Substitutions in a nanobody against a bacterial MerR-type protein

The target was a bacterial HTH merR-type domain-containing protein, or possibly one domain of it: MLIGELAKTTGLSKDTIRFYEKMGLIDADERQAGTRTYKEFSPLMVERLMMITQGKSLGFTLNEIKYLIQAWGNDIMPTDEKIRVIDSKLEEISEKIQQLEQIKIYLTAKRNGIIGKADIVSG

The binder was a nanobody, which began as: QLQLVESGGGLVQAGGSMRLSCAASRNIIFLIMGWHRQAPGKQRELVAKILGRITLYADSVKGRFTISRDNTKNTVYLQMNSLKVEDTAVYYCAARELFPFENYWGQGTQVTVSS

Predicted complex (target, then binder):
Amino acid sequence: MLIGELAKTTGLSKDTIRFYEKMGLIDADERQAGTRTYKEFSPLMVERLMMITQGKSLGFTLNEIKYLIQAWGNDIMPTDEKIRVIDSKLEEISEKIQQLEQIKIYLTAKRNGIIGKADIVSG
Amino acid sequence: QLQLVESGGGLVQAGGSMRLSCAASRNIIFLIMGWHRQAPGKQRELVAKILGRITLYADSVKGRFTISRDNTKNTVYLQMNSLKVEDTAVYYCAARELFPFENYWGQGTQVTVSS
């Protein structure tokens, strides 16, 4: 399939798809039509893009996803490294939860300050 | 461990409609869910996959079949319209988990389309 169909099917922009190809997350075959060349993606690349989207939804970076597909996906990652990858991501998530709680406290205080000023002005 | 249980298969006349359901034993939000089928003497083939709003269909079923999911019920559906004799197969629900990069399969449900 061509990049336009791939973008439509996945909801990703063509620029995003081109970026993933440049990173080596997906690949295409170059084809010839007369004097033009174009890139053709196998249907397997839709599945690969789904896996990338799945990894991002779990909080992994694209470089982490590339490594996971290559090592874990090919069953060459040791069990202790699999555990370490998961534990590291869980720690990142725990830290982000703490940060979001602090942001909520901060914004609540700012909102309350605005309400206090509005009461003085109207009052 | 994820268990998948298909239902809704059976006998239907060509041109008819049928809806398959696949109940999962746990949360499917982060899973790639899908349907595959295997006709007698043929290899198992992809029918449809879904992740969030992203869907993929085999060319042979595009415009006739619709995959959908209800995450609150941990259930995936396959609406099959304009059925053809060539759609006769055992239909399998499938799930793919990023960790541990495993595929899970249901037992399958028979769909038979009579002319």

The site was largely helical. In the starting model, the binder's CDR1 lay against the target from Met50 to Leu58, while CDR2 covered target Thr10 and the stretch from Val46 to Gln54. CDR3 reached toward hydrophobic target residues including Phe60, Leu68 and Trp72. Numbering here is sequential along each chain, rather than by an antibody scheme.

All the complexes were modelled, and the binding outcomes were predicted from them, not measured. Each mutant was made from, and compared with, the best binder up to that point, called the parent sequence.

1. Leu56Gly, in CDR2, was predicted to bind more weakly. The leucine had rested against target Val46, and with glycine the binder could not be placed reliably. Losing that hydrophobic contact or loosening the backbone may have been responsible. Leucine stayed.

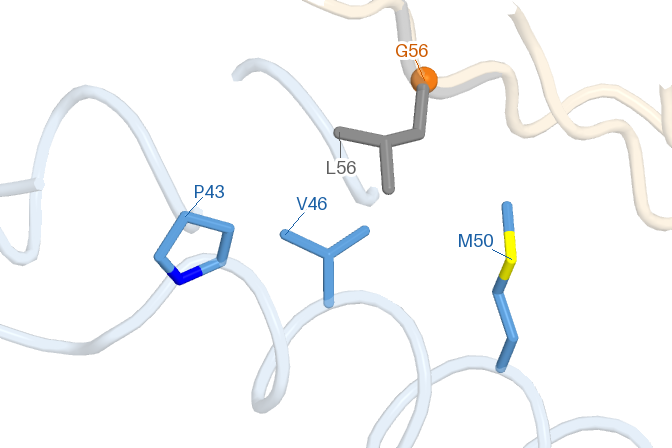
Leu56Gly laid onto the parent's binding position, with the old side chain in gray, the new residue in orange, and target Pro43, Val46 and Met50 in blue. In every panel, a dashed line is a polar contact in that particular model; a bond that most other predictions lack is treated as absent in the text.

2. Ile50Leu, in CDR2, left predicted affinity about the same. Both isomers only grazed target Met50, so moving a methyl branch probably changed little that the target encountered. The parent sequence was kept.

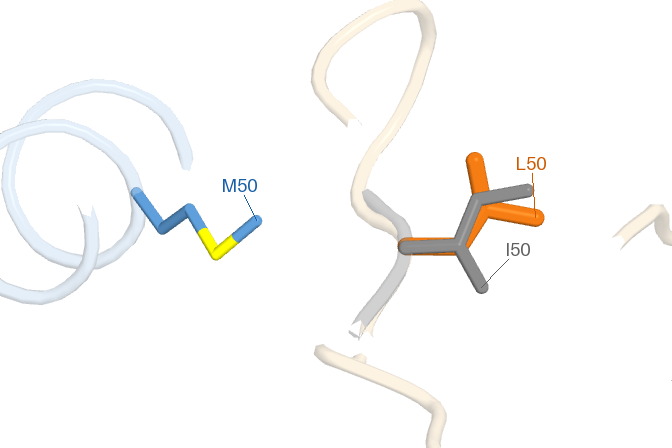
Ile50Leu beside target Met50.

3. Ile54Thr, also in CDR2, was predicted to bind about as tightly as the parent sequence. Isoleucine had touched target Thr10, Met50 and Thr53, whereas the smaller, more polar threonine retained only Thr10. The lost contacts apparently contributed little, and the substitution was not adopted.

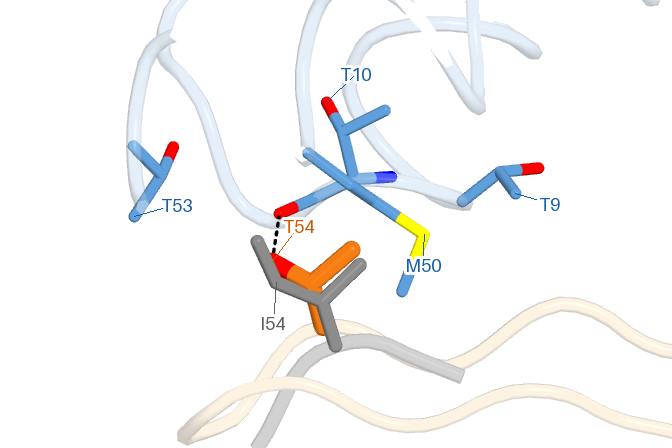
Ile54Thr with target Thr9, Thr10, Met50 and Thr53.

4. Lys49Phe, in CDR2, lowered predicted affinity. Lysine had formed a salt bridge with target Glu47 while lying against target Met50, and the mutant gave no dependable arrangement of the complex. An uncharged ring cannot replace that charge pairing, which plausibly explained the loss. Lysine was retained.

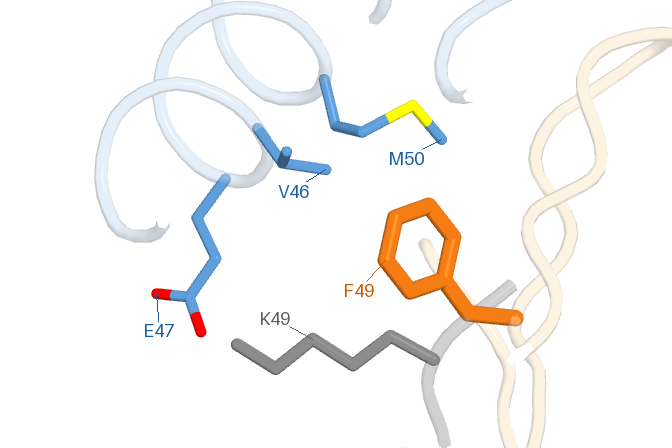
Lys49Phe with target Val46, Glu47 and Met50.

5. Leu98Phe, in CDR3, was predicted to bind far more tightly. Leucine had contacted only target Gln54, but phenylalanine also reached target Gly55, Leu58 and Leu68, while binder Phe99 gave up its own contact with Leu58. The larger ring seemed to fill a hydrophobic hollow between helices, where the target's glycine left room. This mutant became the parent sequence.

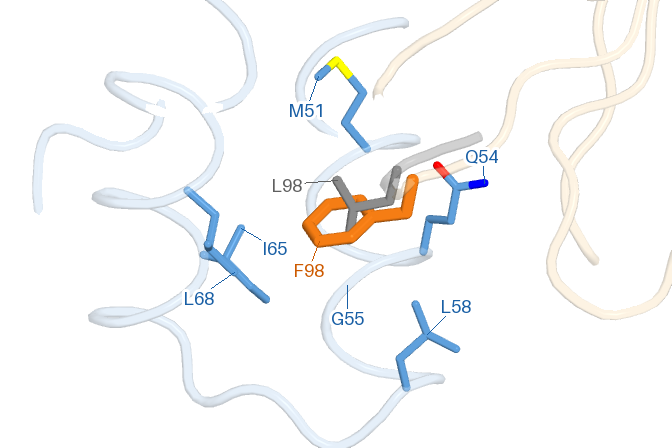
Leu98Phe among target Met51, Gln54, Gly55, Leu58, Ile65 and Leu68.

6. With Phe98Gln, at the same position, predicted affinity was far lower. The ring had lain against target Gln54, Gly55, Leu58 and Leu68, and without it the model found no convincing placement for the binder. A polar amide was probably ill suited to these mostly greasy surroundings, and phenylalanine remained.

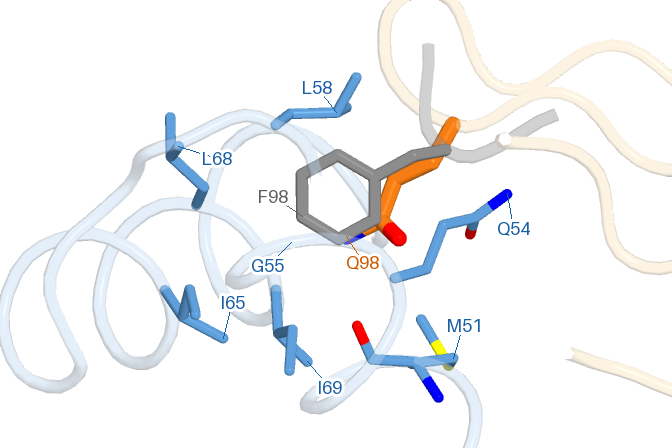
Phe98Gln with target residues including Gln54, Gly55, Leu58 and Leu68.

7. Ile54Tyr, in CDR2, made no clear difference to predicted affinity. Tyrosine kept the contacts with target Thr10 and Met50, lost Thr53, and hydrogen-bonded to the backbone of Thr10. Other contacts shifted too, with binder Leu56 trading target Val46 for Thr9. Gains and losses may have cancelled, and the parent sequence stood.

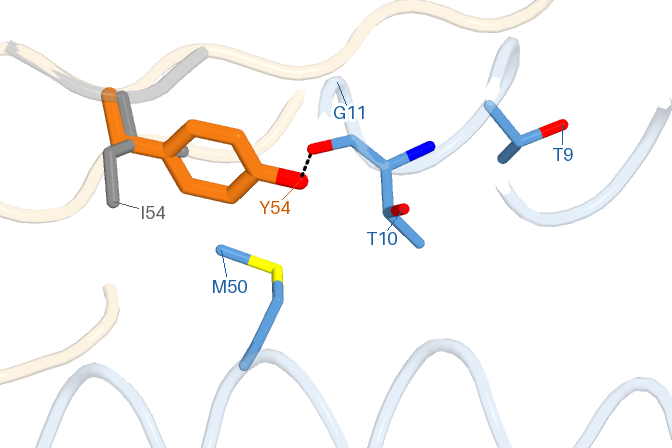
Ile54Tyr near target Thr9, Thr10, Gly11 and Met50, with the parent laid onto the mutant's binding position.

8. Phe98Thr, in CDR3, was predicted to bind far more weakly. Threonine hydrogen-bonded to target Gln54 through both backbone and side chain, but lacked the ring's reach to target Gly55, Leu58 and Leu68. Binder Ile32 and Arg96 also lost their interactions with Gln54. The new polar bonds apparently could not make up for these losses, so the mutant was set aside.

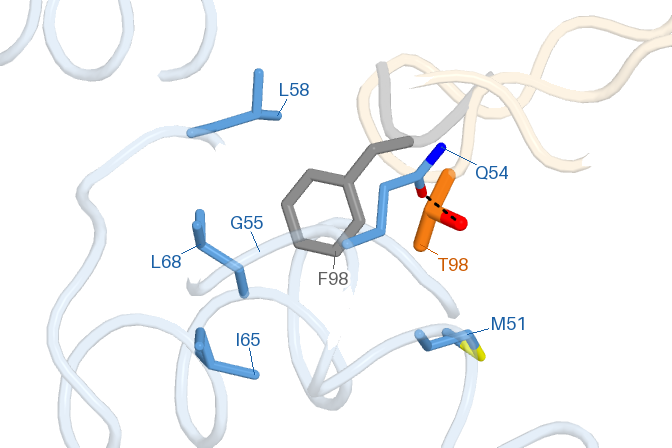
Phe98Thr with target Met51, Gln54, Gly55, Leu58, Ile65 and Leu68.

9. Leu51Asp, in CDR2, sharply reduced predicted affinity. Leucine had covered target Met50, Thr53 and Gln54, while the mutant's position on the target was uncertain. Burying a carboxylate without a compensating charge is costly, which was a likely cause. The substitution was dropped.

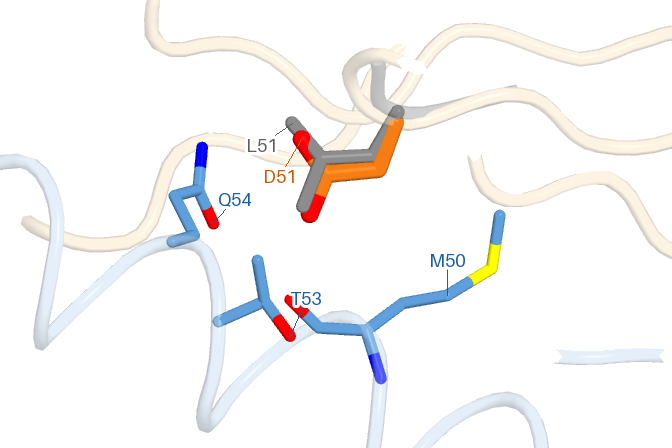
Leu51Asp beside target Met50, Thr53 and Gln54.

10. For Thr55Ile, in CDR2, predicted affinity was essentially unchanged. Either residue made only glancing contact with target Thr9, so the added hydrophobic surface presumably had little to rest against. The parent sequence carried on.

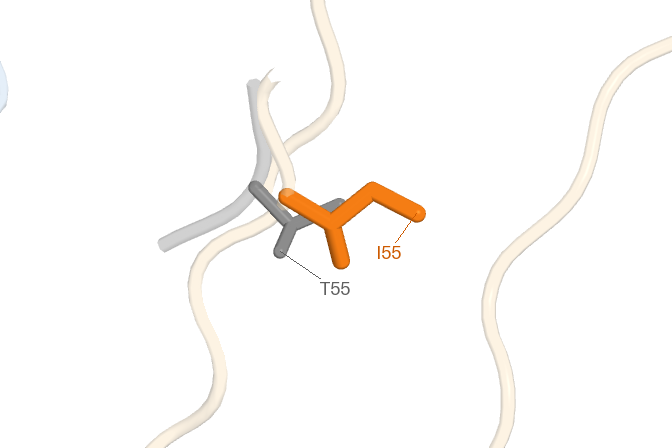
Thr55Ile, with no target residue near enough to be drawn.

11. Phe101Met, in CDR3, was predicted to bind about as well as the parent sequence. The ring had contacted target Met51, Trp72 and Gly73, and methionine met target Met51, Leu68, Ile69 and Trp72. A flexible hydrophobic chain seemed an adequate replacement, but was not carried forward.

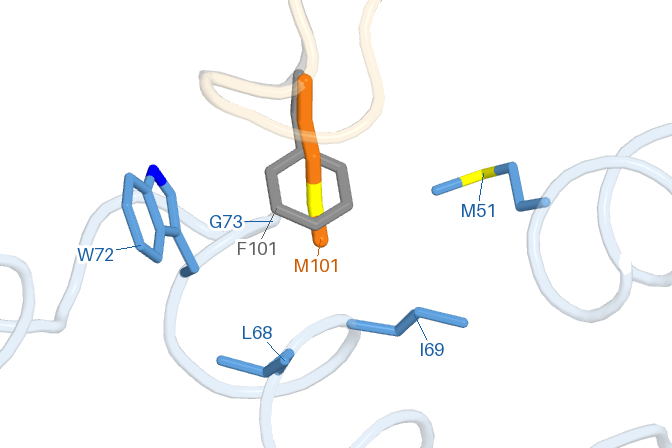
Phe101Met with target Met51, Leu68, Ile69, Trp72 and Gly73.

12. Ile54Leu, in CDR2, had little effect on predicted affinity. Leucine merely brushed target Thr10, Met50 and Thr53, where isoleucine had sat more closely. Together with the threonine and tyrosine mutants, this suggested that a snug fit here mattered little. Isoleucine stayed.

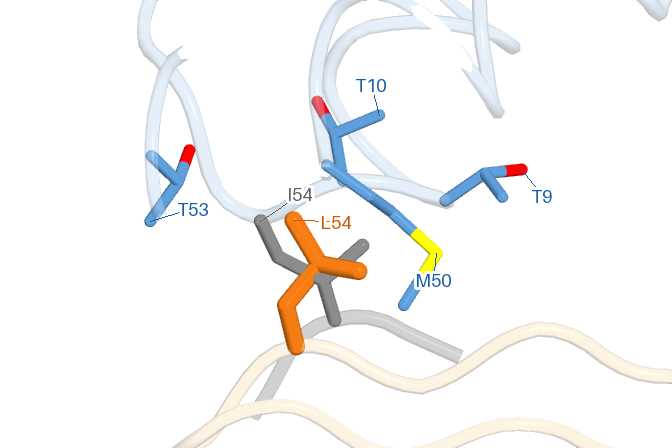
Ile54Leu near target Thr9, Thr10, Met50 and Thr53.

13. With Leu51Phe, in CDR2, predicted affinity was higher. Phenylalanine preserved leucine's contacts with target Met50, Thr53 and Gln54 and extended to Ser57. Elsewhere, binder Phe98 gained target Phe60 and binder Phe99 gained target Val85, although binder Phe101 lost target Met51. Broader nonpolar coverage of the helix probably helped, perhaps along with these CDR3 adjustments. This mutant became the parent sequence.

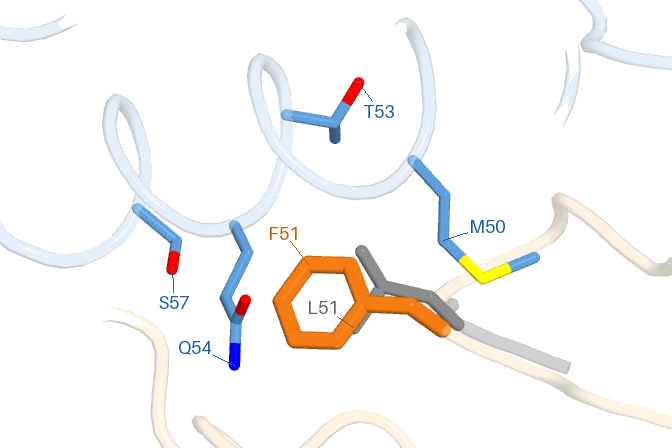
Leu51Phe beside target Met50, Thr53, Gln54 and Ser57.

14. Phe99Met, in CDR3, left predicted binding roughly level. In this parent the ring touched target Leu68, Met77, Lys82, Val85 and Ile86, of which methionine kept only Leu68. New contacts from binder Pro100 to target Trp72 and from binder Phe101 to target Met51 may have compensated. Phenylalanine was kept.

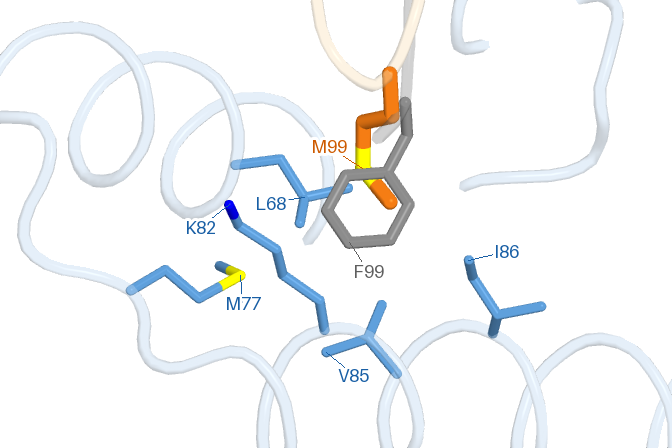
Phe99Met with target Leu68, Met77, Lys82, Val85 and Ile86.

15. Phe98Ile, in CDR3, was predicted to bind more weakly. By now the ring contacted target Met51, Gln54, Gly55, Leu58, Phe60, Ile65 and Leu68, but isoleucine reached only Gln54. Binder Phe99 shifted toward target Phe60 and Trp72, away from Met77, Lys82 and Val85. As with the original leucine, hydrophobicity without the ring's size and shape seemed insufficient. The parent sequence was retained.

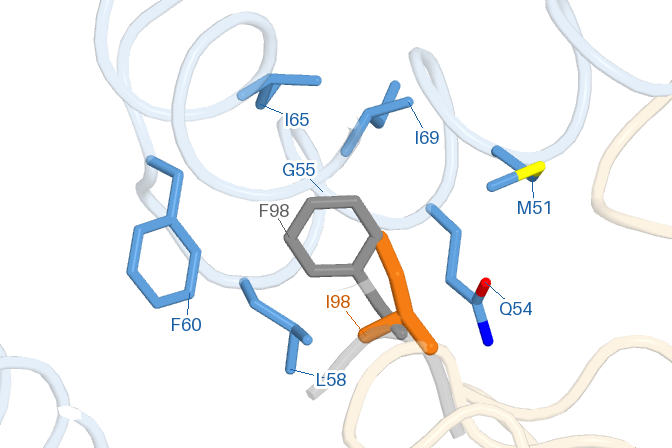
Phe98Ile with target residues including Met51, Gln54, Leu58, Phe60 and Ile65.

16. Leu31Gln, in CDR1, did not appreciably alter predicted affinity. Both side chains only skimmed target Gln54, which probably explained why a polar residue was tolerated. Binder Phe101 picked up target Leu68 without evident benefit, and the substitution was not kept.

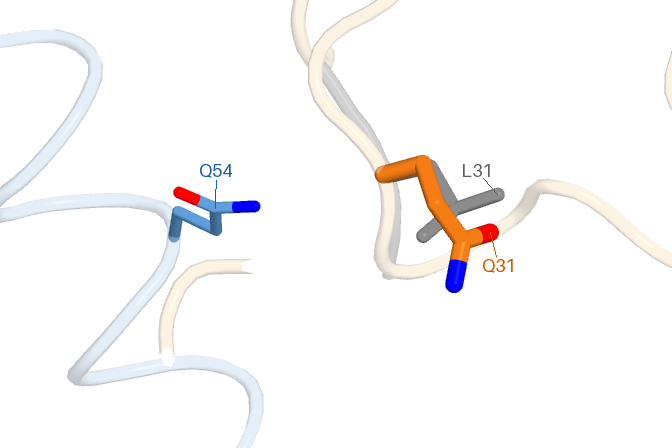
Leu31Gln near target Gln54.

The best design overall was Leu51Phe+Leu98Phe. Its interface was modelled with confidence, and it was predicted to bind far more tightly than the starting nanobody. Its sequence was: QLQLVESGGGLVQAGGSMRLSCAASRNIIFLIMGWHRQAPGKQRELVAKIFGRITLYADSVKGRFTISRDNTKNTVYLQMNSLKVEDTAVYYCAAREFFPFENYWGQGTQVTVSS

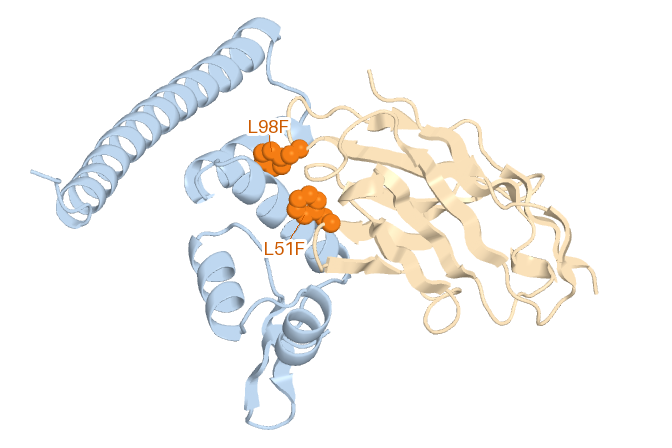
The whole final complex, with the target in pale blue, the binder in pale orange, and binder Phe51 and Phe98 as orange spheres.

Above all, the predictions favored an aromatic ring at binder position 98, among target Gly55, Leu58, Phe60 and Leu68. Aliphatic residues did less well there, and polar ones far less well, even when they added hydrogen bonds. At binder position 51 they favored a large hydrophobic side chain along the target helix from Met50 to Ser57. They also favored keeping binder Lys49 opposite target Glu47 and binder Leu56 against target Val46, although each was compared with just one alternative.

Binder positions 31, 50, 54 and 55 tolerated the substitutions tried without gaining from them, and positions 99 and 101 each accepted methionine. The changes to avoid in the binder, by these predictions, were removing the ring at 98, placing a negative charge at 51, trading the lysine at 49 for an uncharged ring, and stripping the side chain from 56.